Nanobody design against an inhibitor I9 domain protein

The target is an inhibitor I9 domain-containing protein from Tulasnella calospora MUT 4182: MSTTGTPTAPRGDGSANYIVVFKTNATQDEISSFIRGVKDQGATVNHTYTNAFKGFSAMMKPAHMRSLREHNIIEYIEPDQIVTISPANPTPQAAEPQK

The starting binder is a nanobody: EVQLQASGGGLVQAGGSLRLSCAASGRTSSIAVFAWFRQAPGKEREFVTAIDRNGDGPSYTDSVKGRFTISRDNAKNTVYLEMNSLKPEDTAVYYCATSQLLGYYARFIPSRYGYWGQGTQVTVSS

Predicted complex (target, then binder):
């Protein structure tokens, strides 16, 4: 019997997507070295951000993510949950003019 | 699929005000985040503000805090951007965008938004 709302298992080897945010005072040299190390430890870095915040998106195992959270140039790490809806059936948008 | 219609732009003197609207239609029940981005000529599209479906704690880029206010009208599936004390550097095409639920920092990233309006021009003369 399946239960509605059962959490989805992690992908493949247990890796998940994260956005990793650097402190505003992190230098570009520190950032480049940090990202190189993350890749060397098996993460897949998807994109690096420099405008609204300094950070990167990556796929890594949760234990790896937790070890990064303790680093002194890291401000914050959040799950990067990109939800894609694949339409199976159209759902009409009802416009109800009343009043 | 979601369609967005942005409107309310125009020419205004520095210090003036404008109100932008972004009306959503289609599968609006999947919308969890509305955002405004802007793009000045020759520059990259930049984050302005975002609000989630609950309206809690909207975020703003620093250059607009205290001058711009985002709000939403869930009955009309519409978000608004009230722009006060406009400056010439606010001149840009303003785009609205929507997404399903996003974490706080994902809201700043244009590629996390699946649906975009065509934009509305705001020009602030000195």
């Amino acid at each position: 019997m399946s239960t509605t709302g059962t959490p989805t298992a992690p992908r493949g080897d247990g890796s998940a997507n994260y956005i990793v945010v650097f402190k505003t005072n992190a230098t570009q040299d520190e950032i480049s070295s940090f990202i190189r190390g993350v890749k060397d430890q098996g993460a897949t870095v998807n994109h690096t951000y420099t405008n609204a915040f300094k950070g990167f998106s990556a796929m890594m195992k949760p234990a790896h993510m937790r070890s990064l959270r303790e680093h002194n140039i890291i401000e914050y790490i959040e799950p990067d949950q990109i939800v894609t809806i694949s339409p199976a059936n159209p759902t009409p948008q009802a416009a109800e003019p009343q009043k | 699929e979601v369609q967005l219609q942005a409107s309310g732009g125009g020419l205004v003197q520095a210090g003036g005000s404008l109100r932008l609207s972004c009306a959503a239609s289609g599968r609006t029940s999947s919308i969890a985040v509305f955002a405004w981005f802007r793009q000045a000529p020759g520059k990259e599209r930049e984050f302005v503000t975002a609000i989630d479906r609950n309206g809690d704690g909207p975020s703003y880029t620093d250059s607009v805090k205290g001058r711009f206010t985002i709000s939403r009208d869930n009955a009309k599936n519409t978000v608004y951007l009230e722009m006060n004390s406009l400056k010439p550097e606010d001149t840009a095409v303003y785009y609205c965008a929507t997404s399903q639920l996003l974490g706080y920092y994902a809201r700043f990233i244009p590629s996390r938004y699946g649906y975009w309006g065509q934009g509305t021009q705001v020009t602030v003369s000195s």

The target site combines strand residues, including Val21, Tyr49, Tyr76 and Glu78, with loops carrying Pro7, Ala52, Phe53 and Asp80 to Val83. The nanobody initially meets it mainly through CDR3, its third binding loop. All structures and binding effects here are computed, not measured. Numbering runs sequentially along each chain, without an antibody scheme. Every edit is in the binder, and each variant is compared with the working design, the best so far.

1. Q: What happens on changing leucine 101 to tyrosine, leucine 102 to lysine and serine 111 to phenylalanine, all in CDR3? A: The variant ranks better and becomes the working design. Leu101 only grazes the target's Gln81, whereas the broader Tyr101 lies against Pro7, Asp80 and Ile82. Position 102, previously unengaged, now rests on the target's Gln81 and Val83 and hydrogen-bonds backbone to backbone with Gln81. As the pose shifts, the binder's Gln100 pairs likewise with Val83, while Phe111 makes only faint contact. This strand-like pairing probably helps, though no single edit can take the credit.

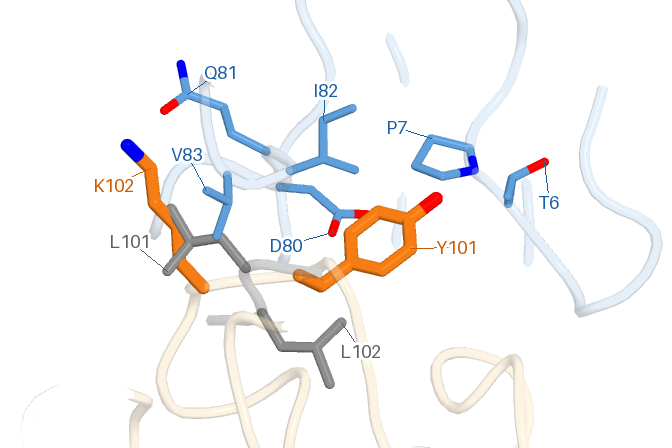
Leucine 101 to tyrosine and leucine 102 to lysine near the target's Pro7 and Asp80 to Val83, with old side chains gray, new ones orange and target residues blue. Each close-up shows one of several predicted models, with close polar atoms joined by dashes; the discussion ignores those that don't recur across predictions.

2. Q: What about serine 30 to glycine in CDR1, with alanine 106 to glycine and glycine 114 to proline in CDR3? A: This ranks far worse, with no reliable pose. In the working design, Ser30 brushes the target's Val83 and Ile85, Ala106 bonds through its backbone to Glu78, and Gly114 has no lasting contact. Glycine loosens a backbone and proline restricts it, so either CDR3 edit might distort the loop.

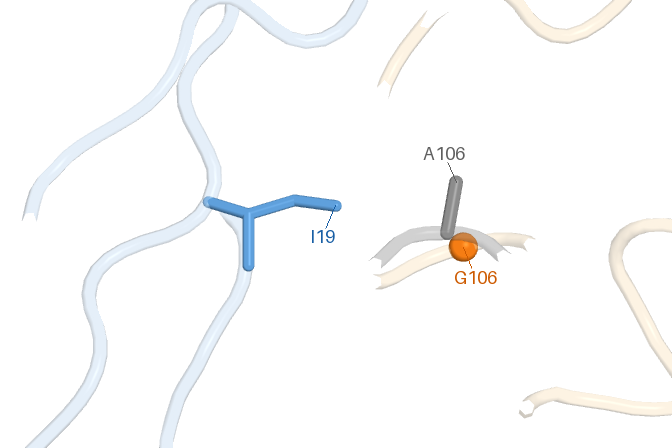
Alanine 106 to glycine near the target's Ile19.

3. Q: How do phenylalanine 34 to methionine in CDR1, aspartate 56 to glycine in CDR2 and phenylalanine 108 to leucine in CDR3 fare? A: Predicted binding is improved, and all three carry forward. Positions 34 and 56 have no stable target contact before or after. Leu108 covers the target's Ala52 and Phe53 as phenylalanine did, so this nonpolar patch appears not to need a ring. The binder's Tyr101 adds contact with Gln81, but the contacts do not clearly explain the gain.

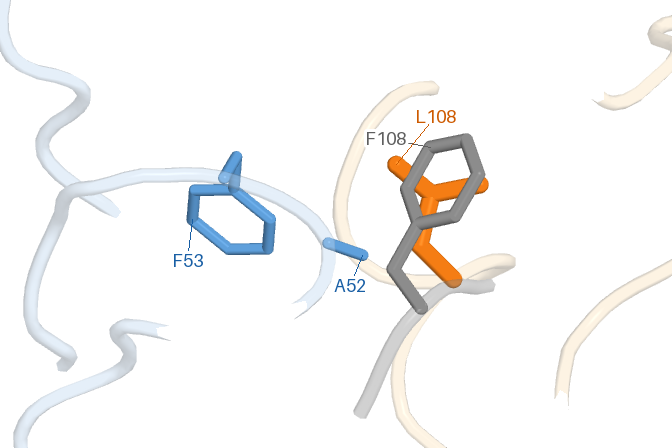
Phenylalanine 108 to leucine beside the target's Ala52 and Phe53.

4. Q: What follows from tyrosine 101 to phenylalanine, leucine 108 to aspartate and arginine 112 to phenylalanine? A: The variant scores far below the working design and cannot be placed with confidence. The binder's Arg112, in CDR3, hydrogen-bonds to the target's Tyr49 and forms a salt bridge with Asp80, and phenylalanine can do neither. Asp108 would also bring charge to the nonpolar patch. Both seem costlier than removing Tyr101's hydroxyl.

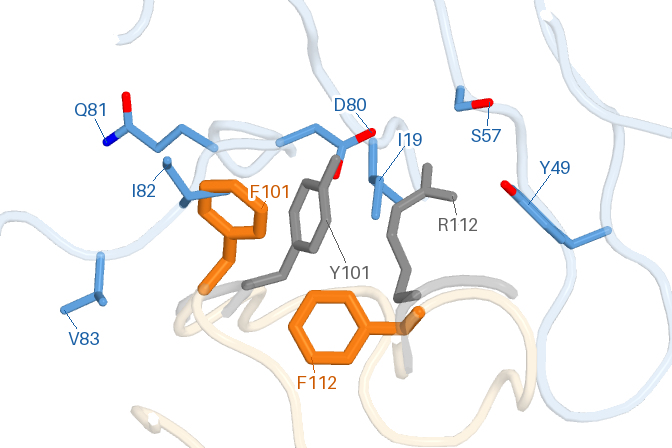
Tyrosine 101 to phenylalanine and arginine 112 to phenylalanine near the target's Tyr49 and Asp80 to Val83.

5. Q: What is the effect of tyrosine 101 to histidine with tyrosine 105 to leucine? A: The pair is computed to be strongly unfavorable, leaving the pose uncertain. The binder's Tyr105, in CDR3, spans the target's Val21, Phe53, Tyr76 and Glu78, and bonds to Glu78 through its backbone. Leucine may be too small to cover that partly aromatic surface. His101 also offers a smaller ring to the target's Asp80 to Ile82.

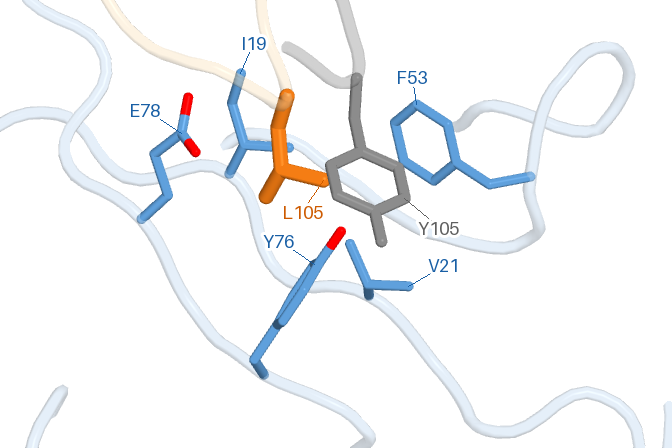
Tyrosine 105 to leucine among the target's Val21, Phe53, Tyr76 and Glu78.

6. Q: What comes of leucine 108 to isoleucine, isoleucine 109 to leucine and arginine 112 to tyrosine? A: Predicted binding is sharply reduced, and no dependable pose emerges. The first two edits keep nonpolar character but move a branch point next to the target's Phe53, which both residues contact; Ile109 also rests on Tyr49. Tyr112 could hydrogen-bond but has no positive charge for the target's Asp80, a plausible cause.

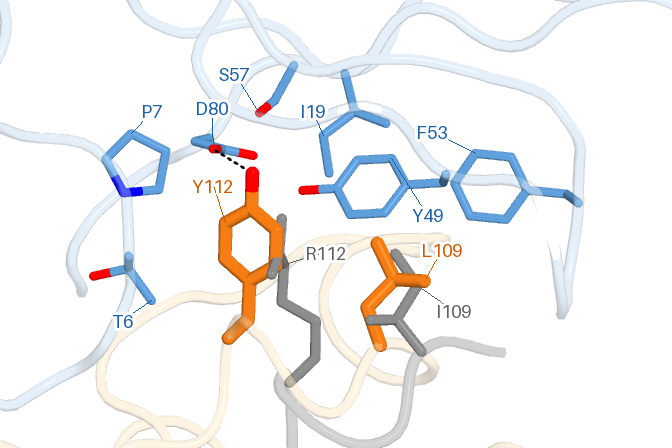
Arginine 112 to tyrosine and isoleucine 109 to leucine near the target's Tyr49, Phe53 and Asp80.

7. Q: And glycine 103 to aspartate, tyrosine 104 to valine and arginine 112 to tyrosine? A: These are expected to hurt greatly, and the binder's placement is unclear. Gly103 just reaches the target's Glu78, where aspartate could meet charge repulsion. Valine might disturb the backbone bond that Tyr104 makes to the same residue, and position 112 again lacks the charge for a salt bridge.

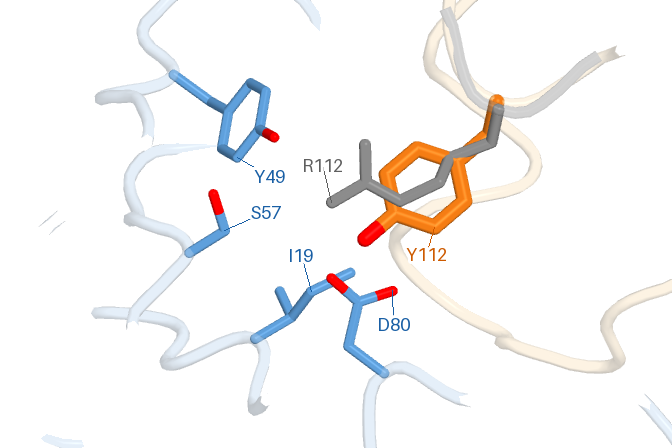
Arginine 112 to tyrosine near the target's Tyr49 and Asp80.

8. Q: How does the design respond to tyrosine 104 to phenylalanine, tyrosine 105 to lysine and leucine 108 to isoleucine? A: It ranks much worse, without a trustworthy pose. Phe104 could in principle keep the backbone bond to the target's Glu78. Lys105 might pair with that acid, but offers no ring to Val21, Phe53 and Tyr76. Ile108 may also fit the target's Ala52 and Phe53 less well.

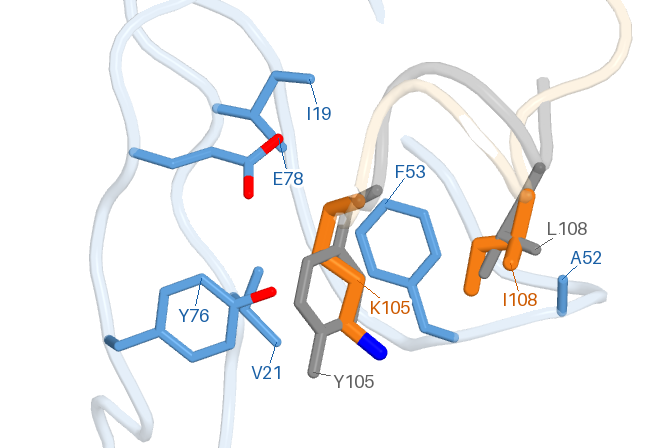
Tyrosine 105 to lysine and leucine 108 to isoleucine near the target's Val21, Ala52, Phe53 and Tyr76.

9. Q: What do isoleucine 109 to serine and arginine 112 to lysine do? A: Together they score far below the working design. In a shifted pose, the small Ser109 still touches the target's Tyr49 but loses Phe53. Lys112 keeps the Asp80 salt bridge but loses the hydrogen bond to Tyr49. The binder's Phe111 gains the target's His47, apparently without compensating. Positive charge alone seems insufficient to preserve this part of the interface.

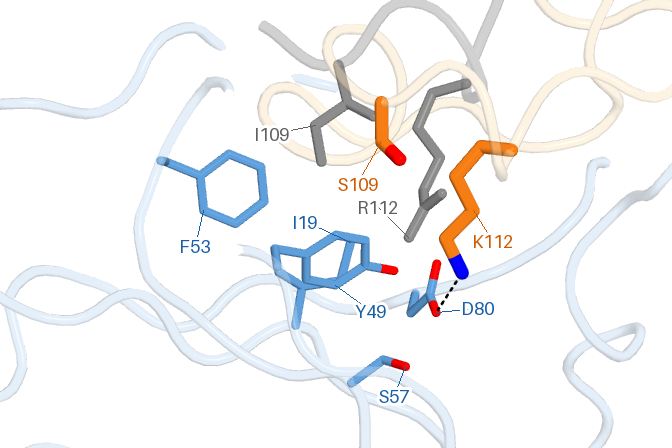
Arginine 112 to lysine and isoleucine 109 to serine near the target's Tyr49, Phe53 and Asp80.

10. Q: Where do tyrosine 101 to leucine, tyrosine 105 to arginine and leucine 108 to methionine lead? A: Predicted binding is heavily reduced, and the model settles on no clear pose. Position 101 reverts to a residue that originally had little target contact. Arg105 puts charge where a ring lay on the target's Val21, Phe53 and Tyr76, probably a poor match. Met108 stays nonpolar, and its share is unknown.

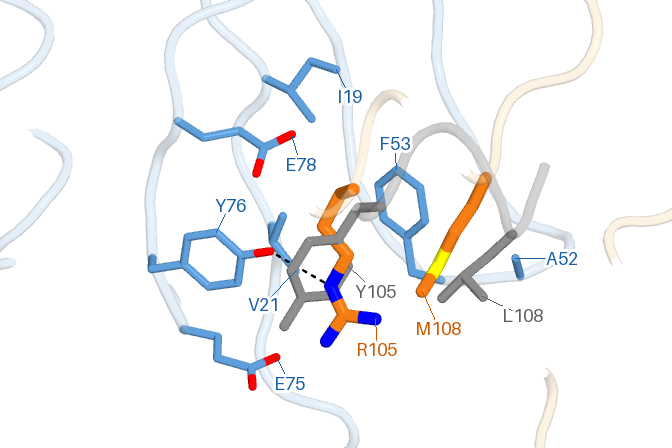
Tyrosine 105 to arginine and leucine 108 to methionine near the target's Val21, Ala52, Phe53 and Tyr76.

11. Q: What about alanine 32 to serine in CDR1, with tyrosine 101 to glutamate and leucine 108 to phenylalanine? A: The combination is computed to be very unfavorable, with the pose in doubt. Ala32 rests on the target's Val83, where serine adds polarity. Phe108 served in earlier working designs, so suspicion falls more on Glu101, which would bring negative charge near the target's Asp80.

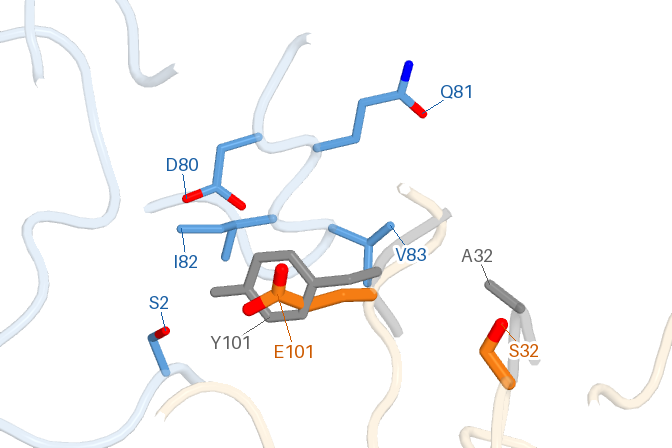
Tyrosine 101 to glutamate and alanine 32 to serine near the target's Asp80 to Val83.

12. Q: What results from tyrosine 104 to tryptophan, leucine 108 to histidine and arginine 112 to serine? A: The variant ranks far worse and yields no credible pose. Ser112 is uncharged and likely too short to link the target's Tyr49 and Asp80. His108 brings polarity to Ala52 and Phe53, and Trp104 adds bulk beside the backbone bond to Glu78. Any of these could contribute.

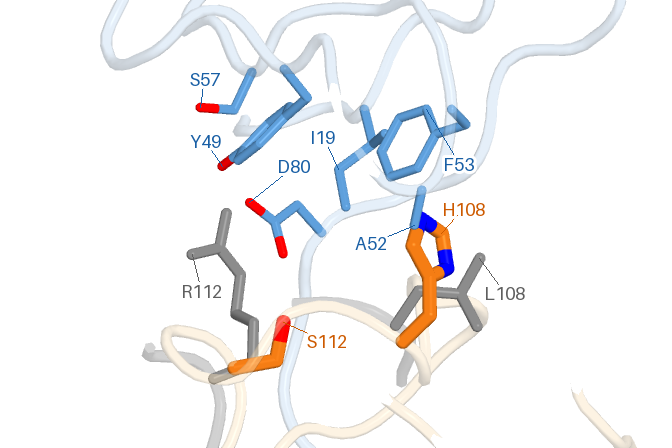
Arginine 112 to serine and leucine 108 to histidine near the target's Tyr49, Ala52, Phe53 and Asp80.

13. Q: How do serine 30 to glycine in CDR1 and proline 110 to glutamate in CDR3 fare? A: This variant scores above the working design and replaces it. Position 30, unengaged by this stage, now skims the target's Val83 and Ile85, while 110 still lacks lasting contact. The binder's Lys102 gains the target's Ile82, and Tyr101 gives up Asp80 and Gln81. These contacts leave the gain unexplained, though replacing proline may let CDR3 relax. Gly30's acceptance suggests that the CDR3 edits caused variant 2's drop.

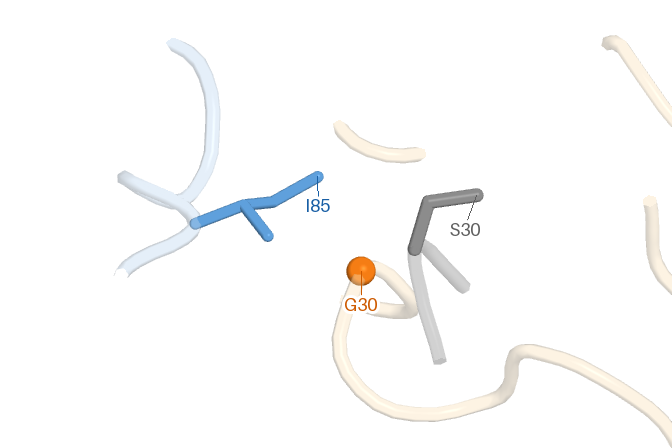
Serine 30 to glycine near the target's Ile85.

14. Q: What happens with glycine 103 to alanine, isoleucine 109 to proline and arginine 112 to lysine? A: They are expected to hurt substantially. The pose moves: Ala103 presses on the target's Glu78, and Pro109 trades Tyr49 for Ile19 and Tyr76 while keeping Phe53. Arg112 by now also lies against the target's Gly5 and Pro7 and bonds to Gly5's backbone, but Lys112 retains only the Asp80 salt bridge. The binder's Tyr105 loses Val21 and Phe53, and Lys102 loses Ile82. These losses seem to outweigh new contacts from Tyr101 and Tyr104.

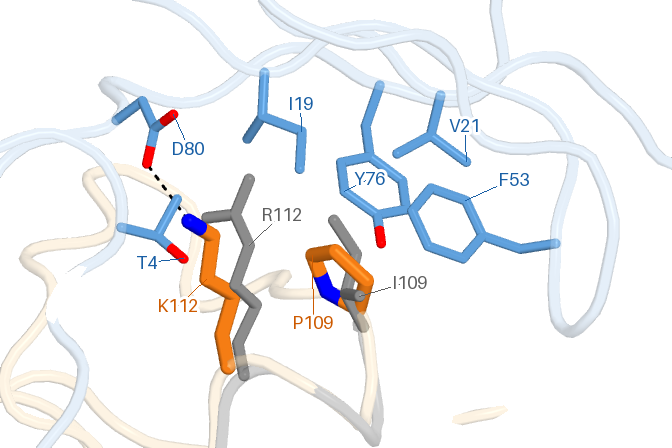
Arginine 112 to lysine and isoleucine 109 to proline near the target's Ile19, Phe53, Tyr76 and Asp80.

15. Q: What is the effect of alanine 32 to proline with tyrosine 101 to asparagine? A: Predicted binding is essentially unchanged, so the working design stays. In a shifted pose, Asn101 exchanges tyrosine's packing on the target's Pro7 and Ile82 for hydrogen bonds to Asp80 and the Gln81 backbone. Pro32 leaves Val83, the binder's Lys102 loses its Gln81 bond and Ile82 contact, and Phe111 reaches the target's Glu96. Gains and losses appear to balance, suggesting that position 101 need not be aromatic.

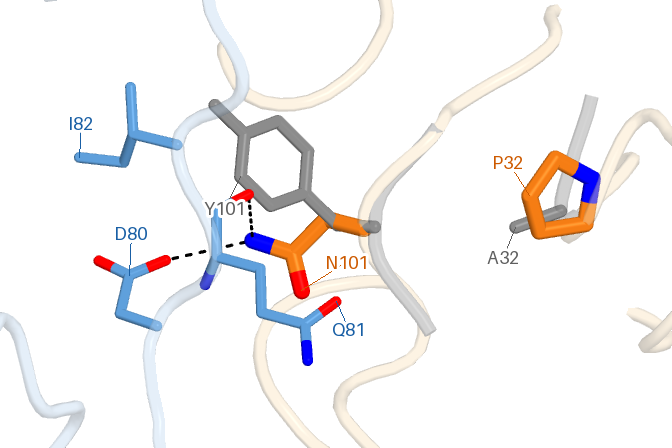
Tyrosine 101 to asparagine and alanine 32 to proline near the target's Asp80, Gln81 and Ile82.

16. Q: And tyrosine 101 to phenylalanine, tyrosine 104 to phenylalanine and leucine 108 to isoleucine? A: The result ranks much worse. Phe101 keeps the target's Pro7 and Ile82, and Phe104 keeps the backbone bond to Glu78. Ile108, however, loses leucine's contact with Phe53 and only grazes Ala52. Isoleucine branches closer to the backbone and may fit poorly here, consistent with variants 6 and 8, although the missing hydroxyls could also matter.

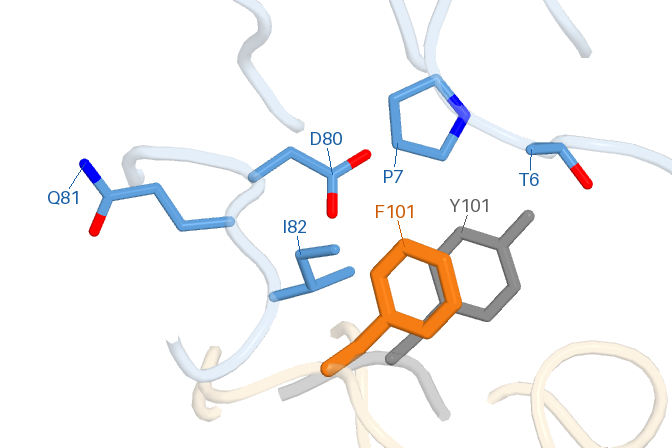
Tyrosine 101 to phenylalanine near the target's Pro7 and Asp80 to Ile82.

17. Q: What follows from glutamine 100 to leucine, tyrosine 105 to asparagine and isoleucine 109 to tryptophan? A: Predicted binding is greatly reduced, and no firm pose is found. Gln100 rests on the target's Ile82 and pairs with Val83's backbone, roles leucine might keep. More likely, the small, polar Asn105 cannot cover the target's Val21, Phe53 and Tyr76, or Trp109 crowds Tyr49 and Phe53.

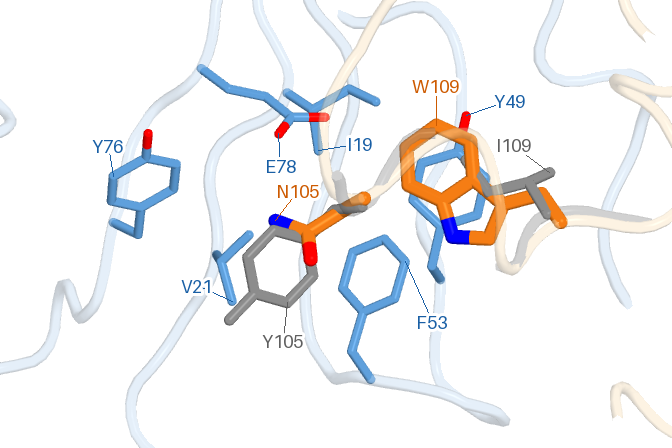
Tyrosine 105 to asparagine and isoleucine 109 to tryptophan near the target's Val21, Tyr49, Phe53 and Tyr76.

The best design is variant 13, which also carries the edits of variants 1 and 3. It ranks far better than the start, and its interface is predicted with confidence: EVQLQASGGGLVQAGGSLRLSCAASGRTSGIAVMAWFRQAPGKEREFVTAIDRNGGGPSYTDSVKGRFTISRDNAKNTVYLEMNSLKPEDTAVYYCATSQYKGYYARLIEFRYGYWGQGTQVTVSS

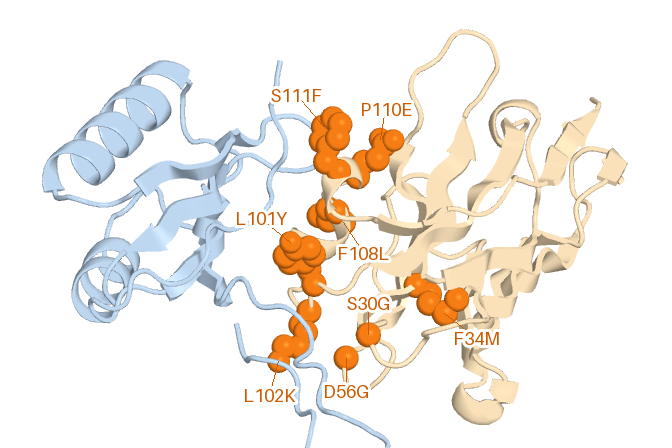
The final complex, with the target pale blue, the binder pale orange and side chains that differ from the start as orange spheres.

What does this target want from a binder? The predictions favor a CDR3 that combines nonpolar packing with backbone hydrogen bonds. Around the target's Phe53, they favor tyrosine at binder position 105, leucine at 108 (phenylalanine is also workable) and isoleucine at 109. At 112 they favor arginine, whose long side chain and broad charged tip reach the target's Asp80, Tyr49 and Gly5 together.

The binder's Tyr104, Tyr105 and Ala106 hold the target's Glu78 through their backbones, while Gln100 and Lys102 pair with Val83 and Gln81, so keeping the loop's shape probably matters as much as side-chain choice. Binder position 101 suits tyrosine for packing on the target's Pro7 and Ile82, or possibly asparagine for hydrogen bonding, and Ala32 adds a small nonpolar contact with Val83.

The predictions argue against replacing the binder's Tyr105, Ile109 or Arg112, against isoleucine or polar residues at 108, and against acids at 101 or 103, near the target's Asp80 and Glu78. Since no edit is tested alone, each preference is an inference from combinations.